# Designing a minibinder against a minimal CRISPR polymerase domain

The target is a minimal CRISPR polymerase domain-containing protein from an unclassified Flavobacterium, possibly just one domain of it.

Target sequence: MHNIYIRIDCDNVGDKIEFALYNDDPETAQKISDSIKINIKWLIDNMNQISKGKVLLIGSDDILFETNEEFFNIQKLENLRQEFFMKTNITLSIGVGISIIDALTNLNIAKISGKNRIILNRHSL

Starting minibinder, 87 residues: QNDDVRKRIAELFDEFGDDDEGGDQIEAFVDVLLNSTPEEREDFYDSIEIYDAESGTWVSVEDLDEEDQEEFEDFVDRIEEIIREAQ

Computed backbone of the complex, before any changes:
């Protein structure tokens, strides 16, 4: 039984906030920031529920989860990614791996290959 | 020596992402890279799959559109160049 690490990052958050500020609309910038905070909490609560794992790291728009292969379900993770977008209009890039480094590597591959996707190594899961 | 590799990797990550990568995580990534063999890295890259929600299946890098494939290949090439120059 292997641990599974899931690293999640919000796409283009800084750009969206900066765009609102360039348009002299600090209220929209604040709404975006508040929406992200609320929905990151929602995401964490649902990740805990579907994965029976634990949060190892919470950044400003970055999350690292630990679970194991028995509880990991890629379709449920994808559903949360889509639901987060429906709630926030912000896409998520996600890296999954059997080590923290593999998850980080796959997250960065998600970001460079177009963002808004889940990357993993199938034969490792 | 390792400081130079770490700096170059950090610059690469900044080019493709936000300022959300931590320094400790970059150091761990660099350590793995410098202690891996070319074959180990090739096996890792070859095993990467992306979930395609429209089809409900996993696709390889070769199945991505051409622009995304080029960005992935450029990322891999730049990492391998950094490692090669450090050795």
């Amino acid at each position: 039984m292997h641990n599974i690490y899931i690293r999640i990052d919000c796409d283009n958050v800084g750009d969206k906030i900066e765009f609102a500020l360039y348009n002299d609309d600090p209220e929209t910038a604040q709404k975006i920031s508040d929406s992200i905070k609320i929905n990151i909490k929602w995401l964490i609560d649902n990740m805990n529920q579907i994965s029976k794992g634990k949060v190892l790291l919470i950044g400003s728009d970055d999350i690292l989860f630990e679970t194991n292969e028995e509880f990991f379900n890629i379709q449920k993770l994808e559903n949360l990614r889509q639901e987060f977008f429906m709630k926030t209009n912000i896409t998520l890039s996600i890296g999954v791996g059997i080590s923290i480094i593999d998850a980080l590597t796959n997250l960065n591959i998600a970001k460079i290959s177009g963002k808004n996707r889940i990357i993993l190594n199938r034969h490792s899961l | 020596q390792n400081d130079d590799v770490r700096k170059r990797i950090a610059e690469l990550f900044d080019e493709f992402g936000d300022d959300d990568e931590g320094g400790d995580q970059i150091e761990a990534f660099v350590d793995v890279l410098l202690n891996s063999t070319p074959e180990e890295r090739e096996d890792f890259y070859d095993s990467i799959e992306i979930y395609d929600a429209e089809s409900g299946t996993w696709v390889s890098v070769e199945d991505l559109d051409e622009e995304d494939q080029e960005e992935f290949e450029d990322f891999v090439d730049r990492i391998e160049e950094i490692i090669r120059e450090a050795q």

The target's site centers on a helix spanning I101 to S113 and a strand from R117 to N121, with I74 and E78 on another helix nearby. All structures and binding changes here are computational predictions, not observations.

Each variant is compared with the template, the best design so far. Replacements are always in the binder.

## 1. Positions 47 and 58

The replacements are S to L at position 47 and W to F at position 58. S47 hydrogen-bonds to target N121, and W58 packs against target I74 and L120.

The variant is predicted to bind more weakly and has no reliable pose. Losing the hydroxyl or shrinking the ring could be responsible.

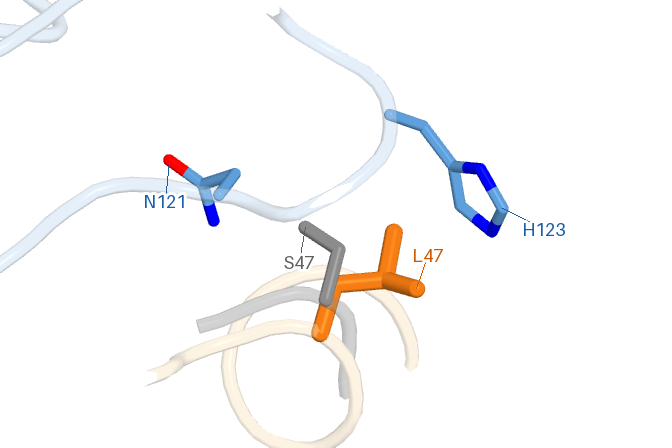
S to L at position 47 near target N121 and H123, with the old side chain gray, the new one orange and target residues blue. Only one of the repeated predictions is pictured each time, with dashes for its possible hydrogen bonds; a bond that most other predictions lack is treated as absent in the text.

## 2. Position 48

We change I to N at position 48, in the binder's first strand. I48 rests against target I109.

The modelled interaction gets weaker, and the binder's placement becomes uncertain. A polar amide probably suits this hydrophobic contact poorly.

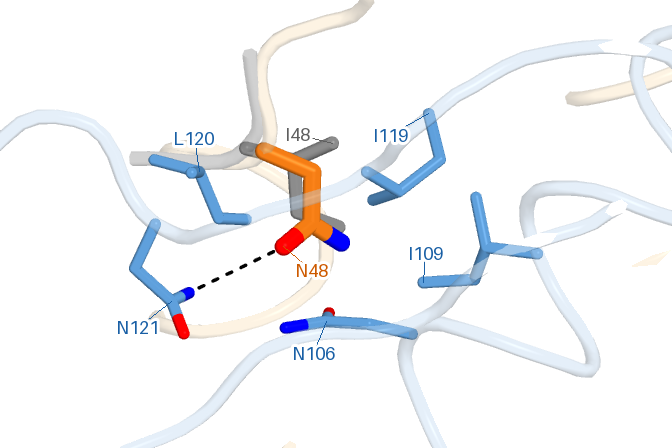
I to N at position 48, with target I109 and I119.

## 3. Positions 11 and 48

This variant combines E to A at position 11 with I to L at position 48. E11 makes no lasting target contact, while I48 meets target I109.

The predicted effect is negative, with no dependable pose. Leucine is also hydrophobic, so shape may matter at 48, although the replacement at 11 could contribute.

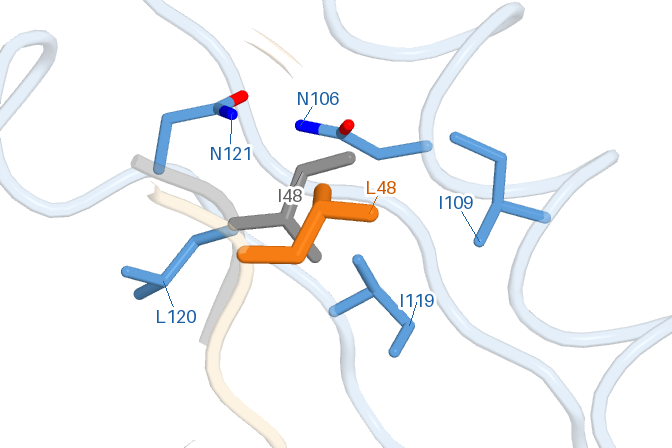
I to L at position 48, with target I109 and I119.

## 4. Positions 25 and 47

Here we make Q to S at position 25 and S to V at position 47. Q25 hydrogen-bonds to target R7, and S47 to target N121.

Predicted binding weakens, and no clear pose emerges. Serine may be too short at 25, and valine's side chain cannot hydrogen-bond; their effects are not separable.

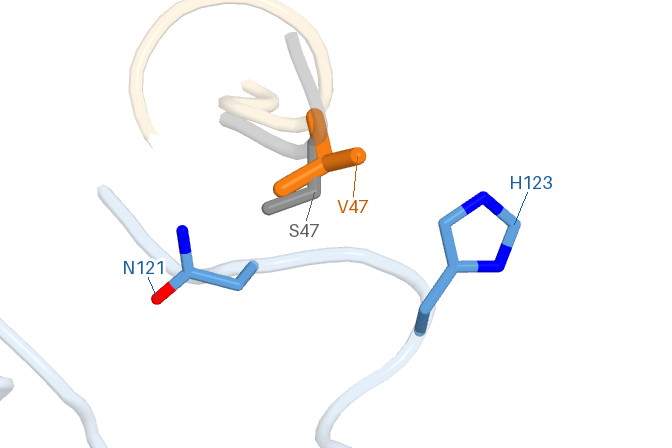
S to V at position 47, with target N121 and H123.

## 5. Positions 17 and 51

The replacements are G to A at position 17 and Y to W at position 51. G17 has no stable target contact. Y51 hydrogen-bonds to target Q75, touches target E78 and pairs its backbone with target I118.

The variant is predicted to bind more tightly and becomes the template. A17 touches target K111. W51 gives up the Q75 bond, keeps the other contacts and packs against target I74 and I118, while binder W58 also reaches I118. Added nonpolar packing plausibly helps, though neither replacement can be credited alone.

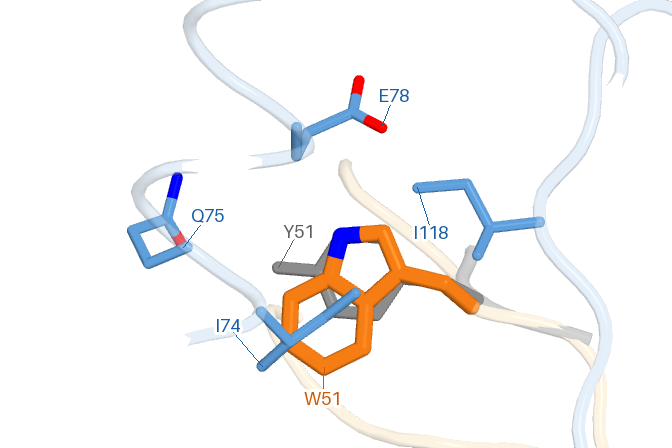
Y to W at position 51, with target I74, Q75, E78 and I118.

## 6. Position 29

We change F to L at position 29, in the second helix. F29 lies against target T105.

The modelled interaction gets much weaker, leaving no trustworthy pose. The broad ring probably fills space against the target's helix that leucine cannot.

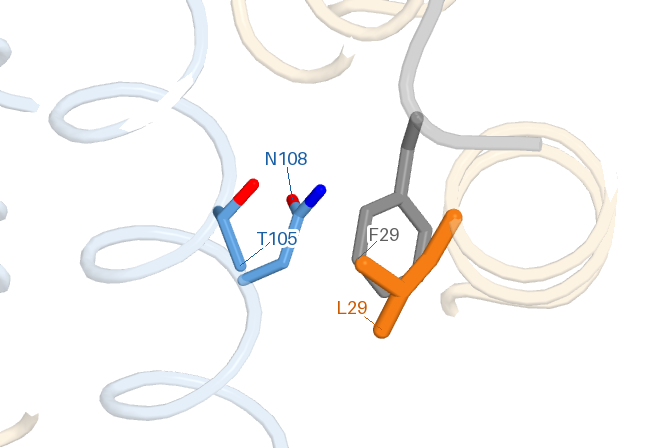
F to L at position 29, overlaid on the template's pose, with target T105 and N108.

## 7. Position 49

The replacement is E to D at position 49. E49 pairs its backbone with target L120, and both packs against and forms a salt bridge with target R122.

The predicted effect is negative. D49 keeps these contacts, but binder W58 loses target I118. The shorter side chain may subtly shift the strands; its own contacts do not explain the result.

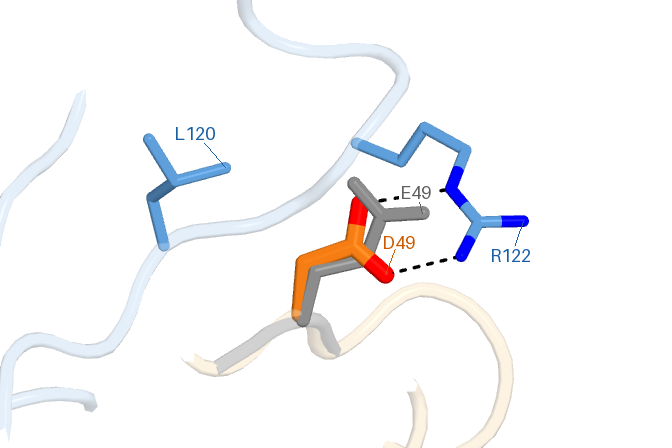
E to D at position 49, with target L120 and R122.

## 8. Position 49

Next comes E to K at position 49, reversing the charge that pairs with target R122.

This variant is predicted to bind more weakly. K49 adds packing against target L120 but loses the salt bridge, and binder F44 and S47 lose hydrogen bonds to target N121. A positive charge beside the arginine is a likely liability.

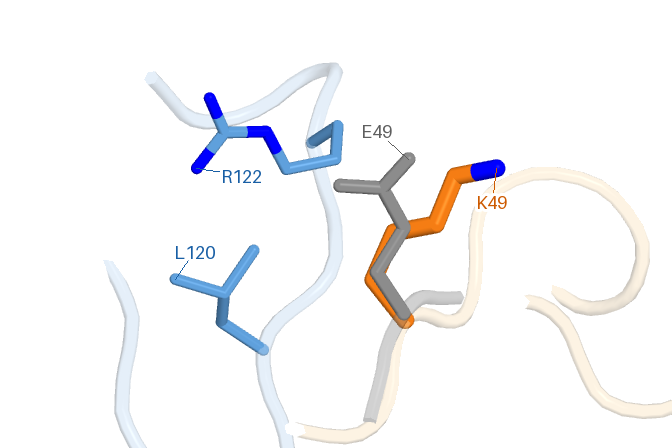
E to K at position 49, with target L120 and R122.

## 9. Position 48

We change I to V at position 48, shortening the side chain that touches target I109.

Predicted binding is essentially unchanged, and the template keeps isoleucine. V48 still reaches I109. Unlike asparagine and leucine, both residues branch at the beta carbon, which suits strands and may explain the tolerance.

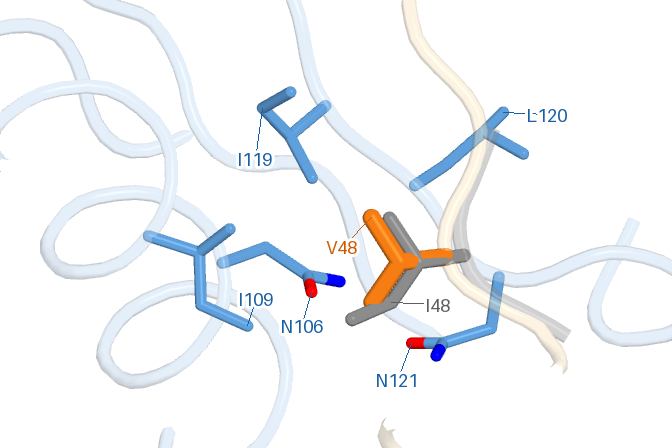
I to V at position 48, with target I109 and I119.

## 10. Positions 50 and 71

This variant pairs I to H at position 50 with E to S at position 71. I50 packs against target R117 and I119; E71 only grazes target S113.

The modelled interaction gets weaker, without a reliable pose. A polar ring may fit poorly against I119, but position 71 could share the blame.

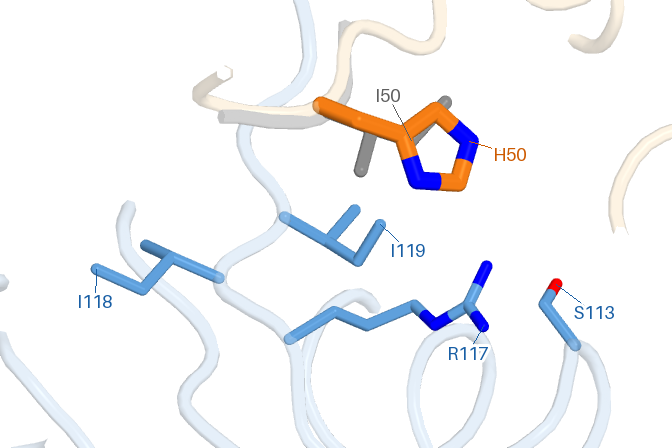
I to H at position 50, with target S113, R117 and I119.

## 11. Positions 17 and 25

The replacements are A to I at position 17 and Q to G at position 25. In this template, A17 touches target K111 and Q25 touches target L104.

The predicted effect is strongly negative, and the pose is unresolved. Isoleucine could crowd K111, while glycine removes a side chain and may destabilize the binder's second helix.

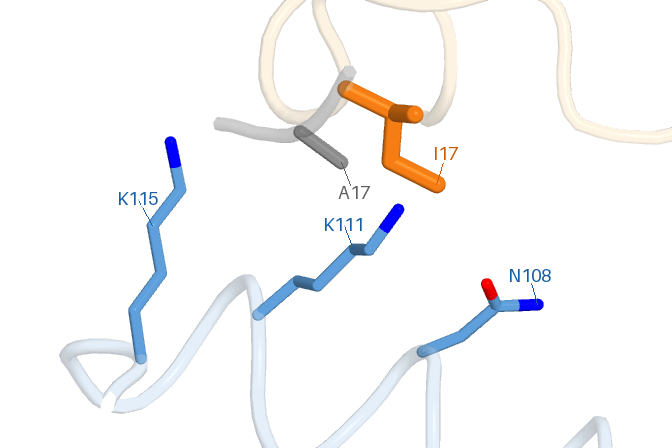
A to I at position 17, with target N108, K111 and K115.

## 12. Positions 47 and 50

We make S to H at position 47 and I to N at position 50. S47 hydrogen-bonds to target N121 and pairs its backbone with target R122. I50 lies against target R117 and I119.

The variant is predicted to bind far more weakly, with no convincing pose. Bulk at 47, polarity at 50, or both may disturb the strand pairing.

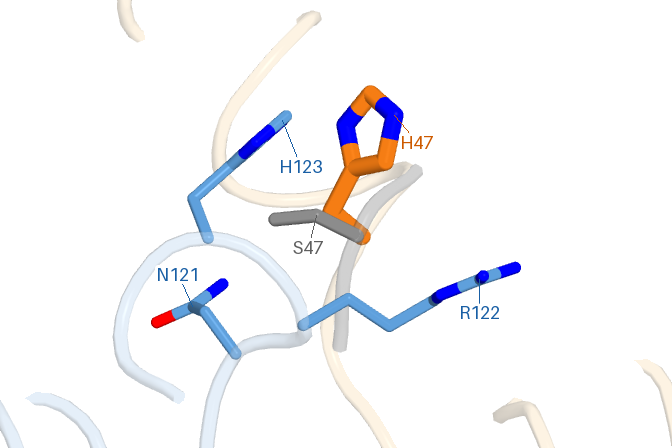
S to H at position 47, with target N121, R122 and H123.

## 13. Positions 16 and 25

Here the replacements are F to L at position 16 and Q to L at position 25. F16 packs against target I112, and Q25 against target L104.

Predicted binding weakens, and the placement is uncertain. Leucine may cover I112 less well than a ring does, or the loss of glutamine's amide may matter.

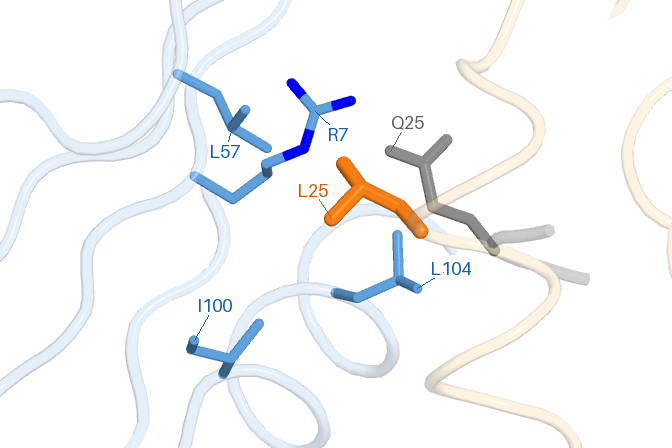
Q to L at position 25, with target R7 and L104.

## 14. Position 49

We change E to L at position 49, removing the salt-bridge partner of target R122.

The modelled interaction gets stronger, and this becomes the template. L49 keeps the backbone pairing and packs against target L120 and R122, although binder F44 loses its backbone bond to target N121. Nonpolar packing seems worth more here than the salt bridge: aspartate offers little of it, and lysine offers it with an unfavorable charge.

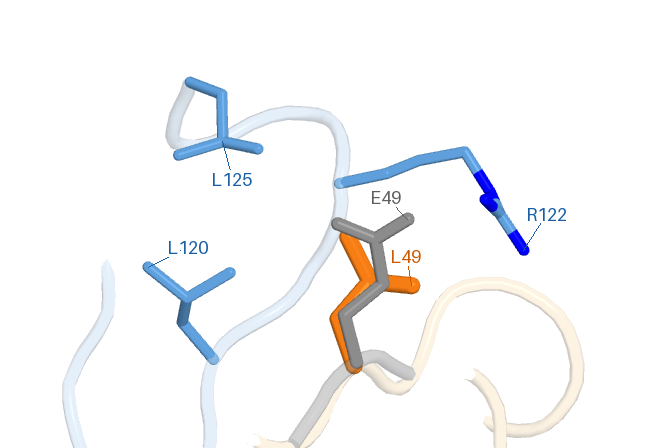
E to L at position 49, with target L120, R122 and L125.

## 15. Position 69

The replacement is Q to A at position 69, in the fourth helix. Q69 has no persistent target contact.

The predicted effect is positive, so the alanine is carried forward. A69 makes no steady contact either. Elsewhere, binder F13 gains packing against target K111, F29 reaches target I109, and A17's backbone bonds to target K115, while F44 stops packing against target N121. The benefit is presumably indirect, perhaps through alanine's preference for helices.

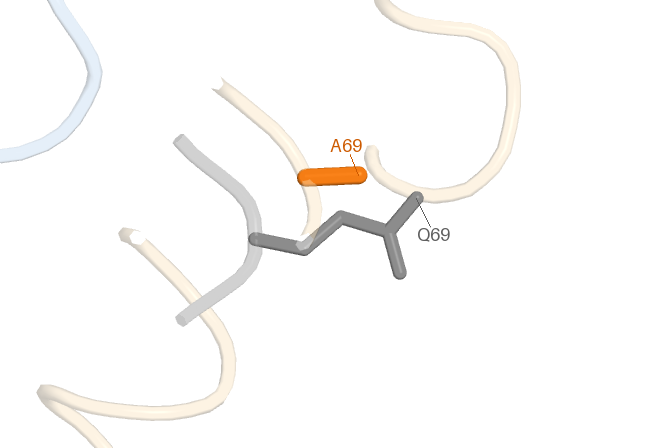
Q to A at position 69, with no target residue close enough to draw.

## 16. Positions 13 and 21

This variant combines F to Y at position 13 with E to S at position 21. F13 packs against target N108, K111 and I112. E21 sits near the like charge of target D61.

It is predicted to bind more tightly and becomes the template. Y13 hydrogen-bonds to N108 and keeps its packing there and on I112, but leaves K111, which S21 just brushes. Binder D18 gains a backbone bond to target K115, and binder D19 packs against K111 and K115. The new hydroxyl, relief of repulsion, or both may help.

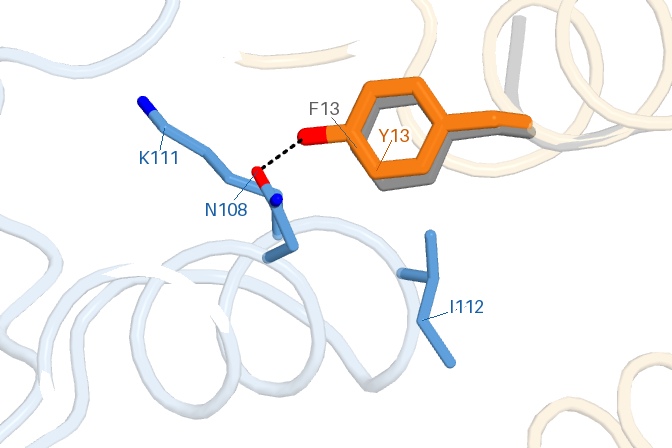
F to Y at position 13, with target N108, K111 and I112.

## What this target wants

The best design comes from variant 16 and carries Y13, A17, S21, L49, W51 and A69. It has a confidently modelled interface and is predicted to bind far more tightly than the start.

Final sequence: QNDDVRKRIAELYDEFADDDSGGDQIEAFVDVLLNSTPEEREDFYDSILIWDAESGTWVSVEDLDEEDAEEFEDFVDRIEEIIREAQ

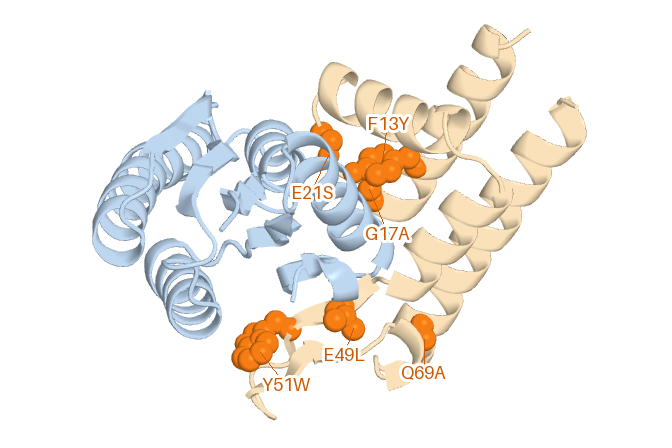
The final complex, with the target pale blue, the binder pale orange and side chains that differ from the start as orange spheres.

Along the target's strand, the predictions favor backbone pairing supported by nonpolar side chains: isoleucine or valine at binder position 48, leucine at 49 and isoleucine at 50. Binder W51 and W58 cover the patch around target I74 and I118, and the small, polar S47 bonds to target N121.

Along the target's helix, the favored design places aromatic binder residues at 13, 16, 29, 44, 72 and 75, with the clearest evidence for F29. Q25 bonds to target N108, while a small A17 and an uncharged S21 sit near target K111. At the edges, binder D19 forms salt bridges with target K111 and K115, and binder D68 with target R117.

The predictions argue against leucine at binder position 29, asparagine at 48, and aspartate or lysine at 49. More tentatively, because these replacements came in pairs, they disfavor bulk at 17 or 47, polarity at 50, smaller side chains at 16 or 58, and giving up Q25.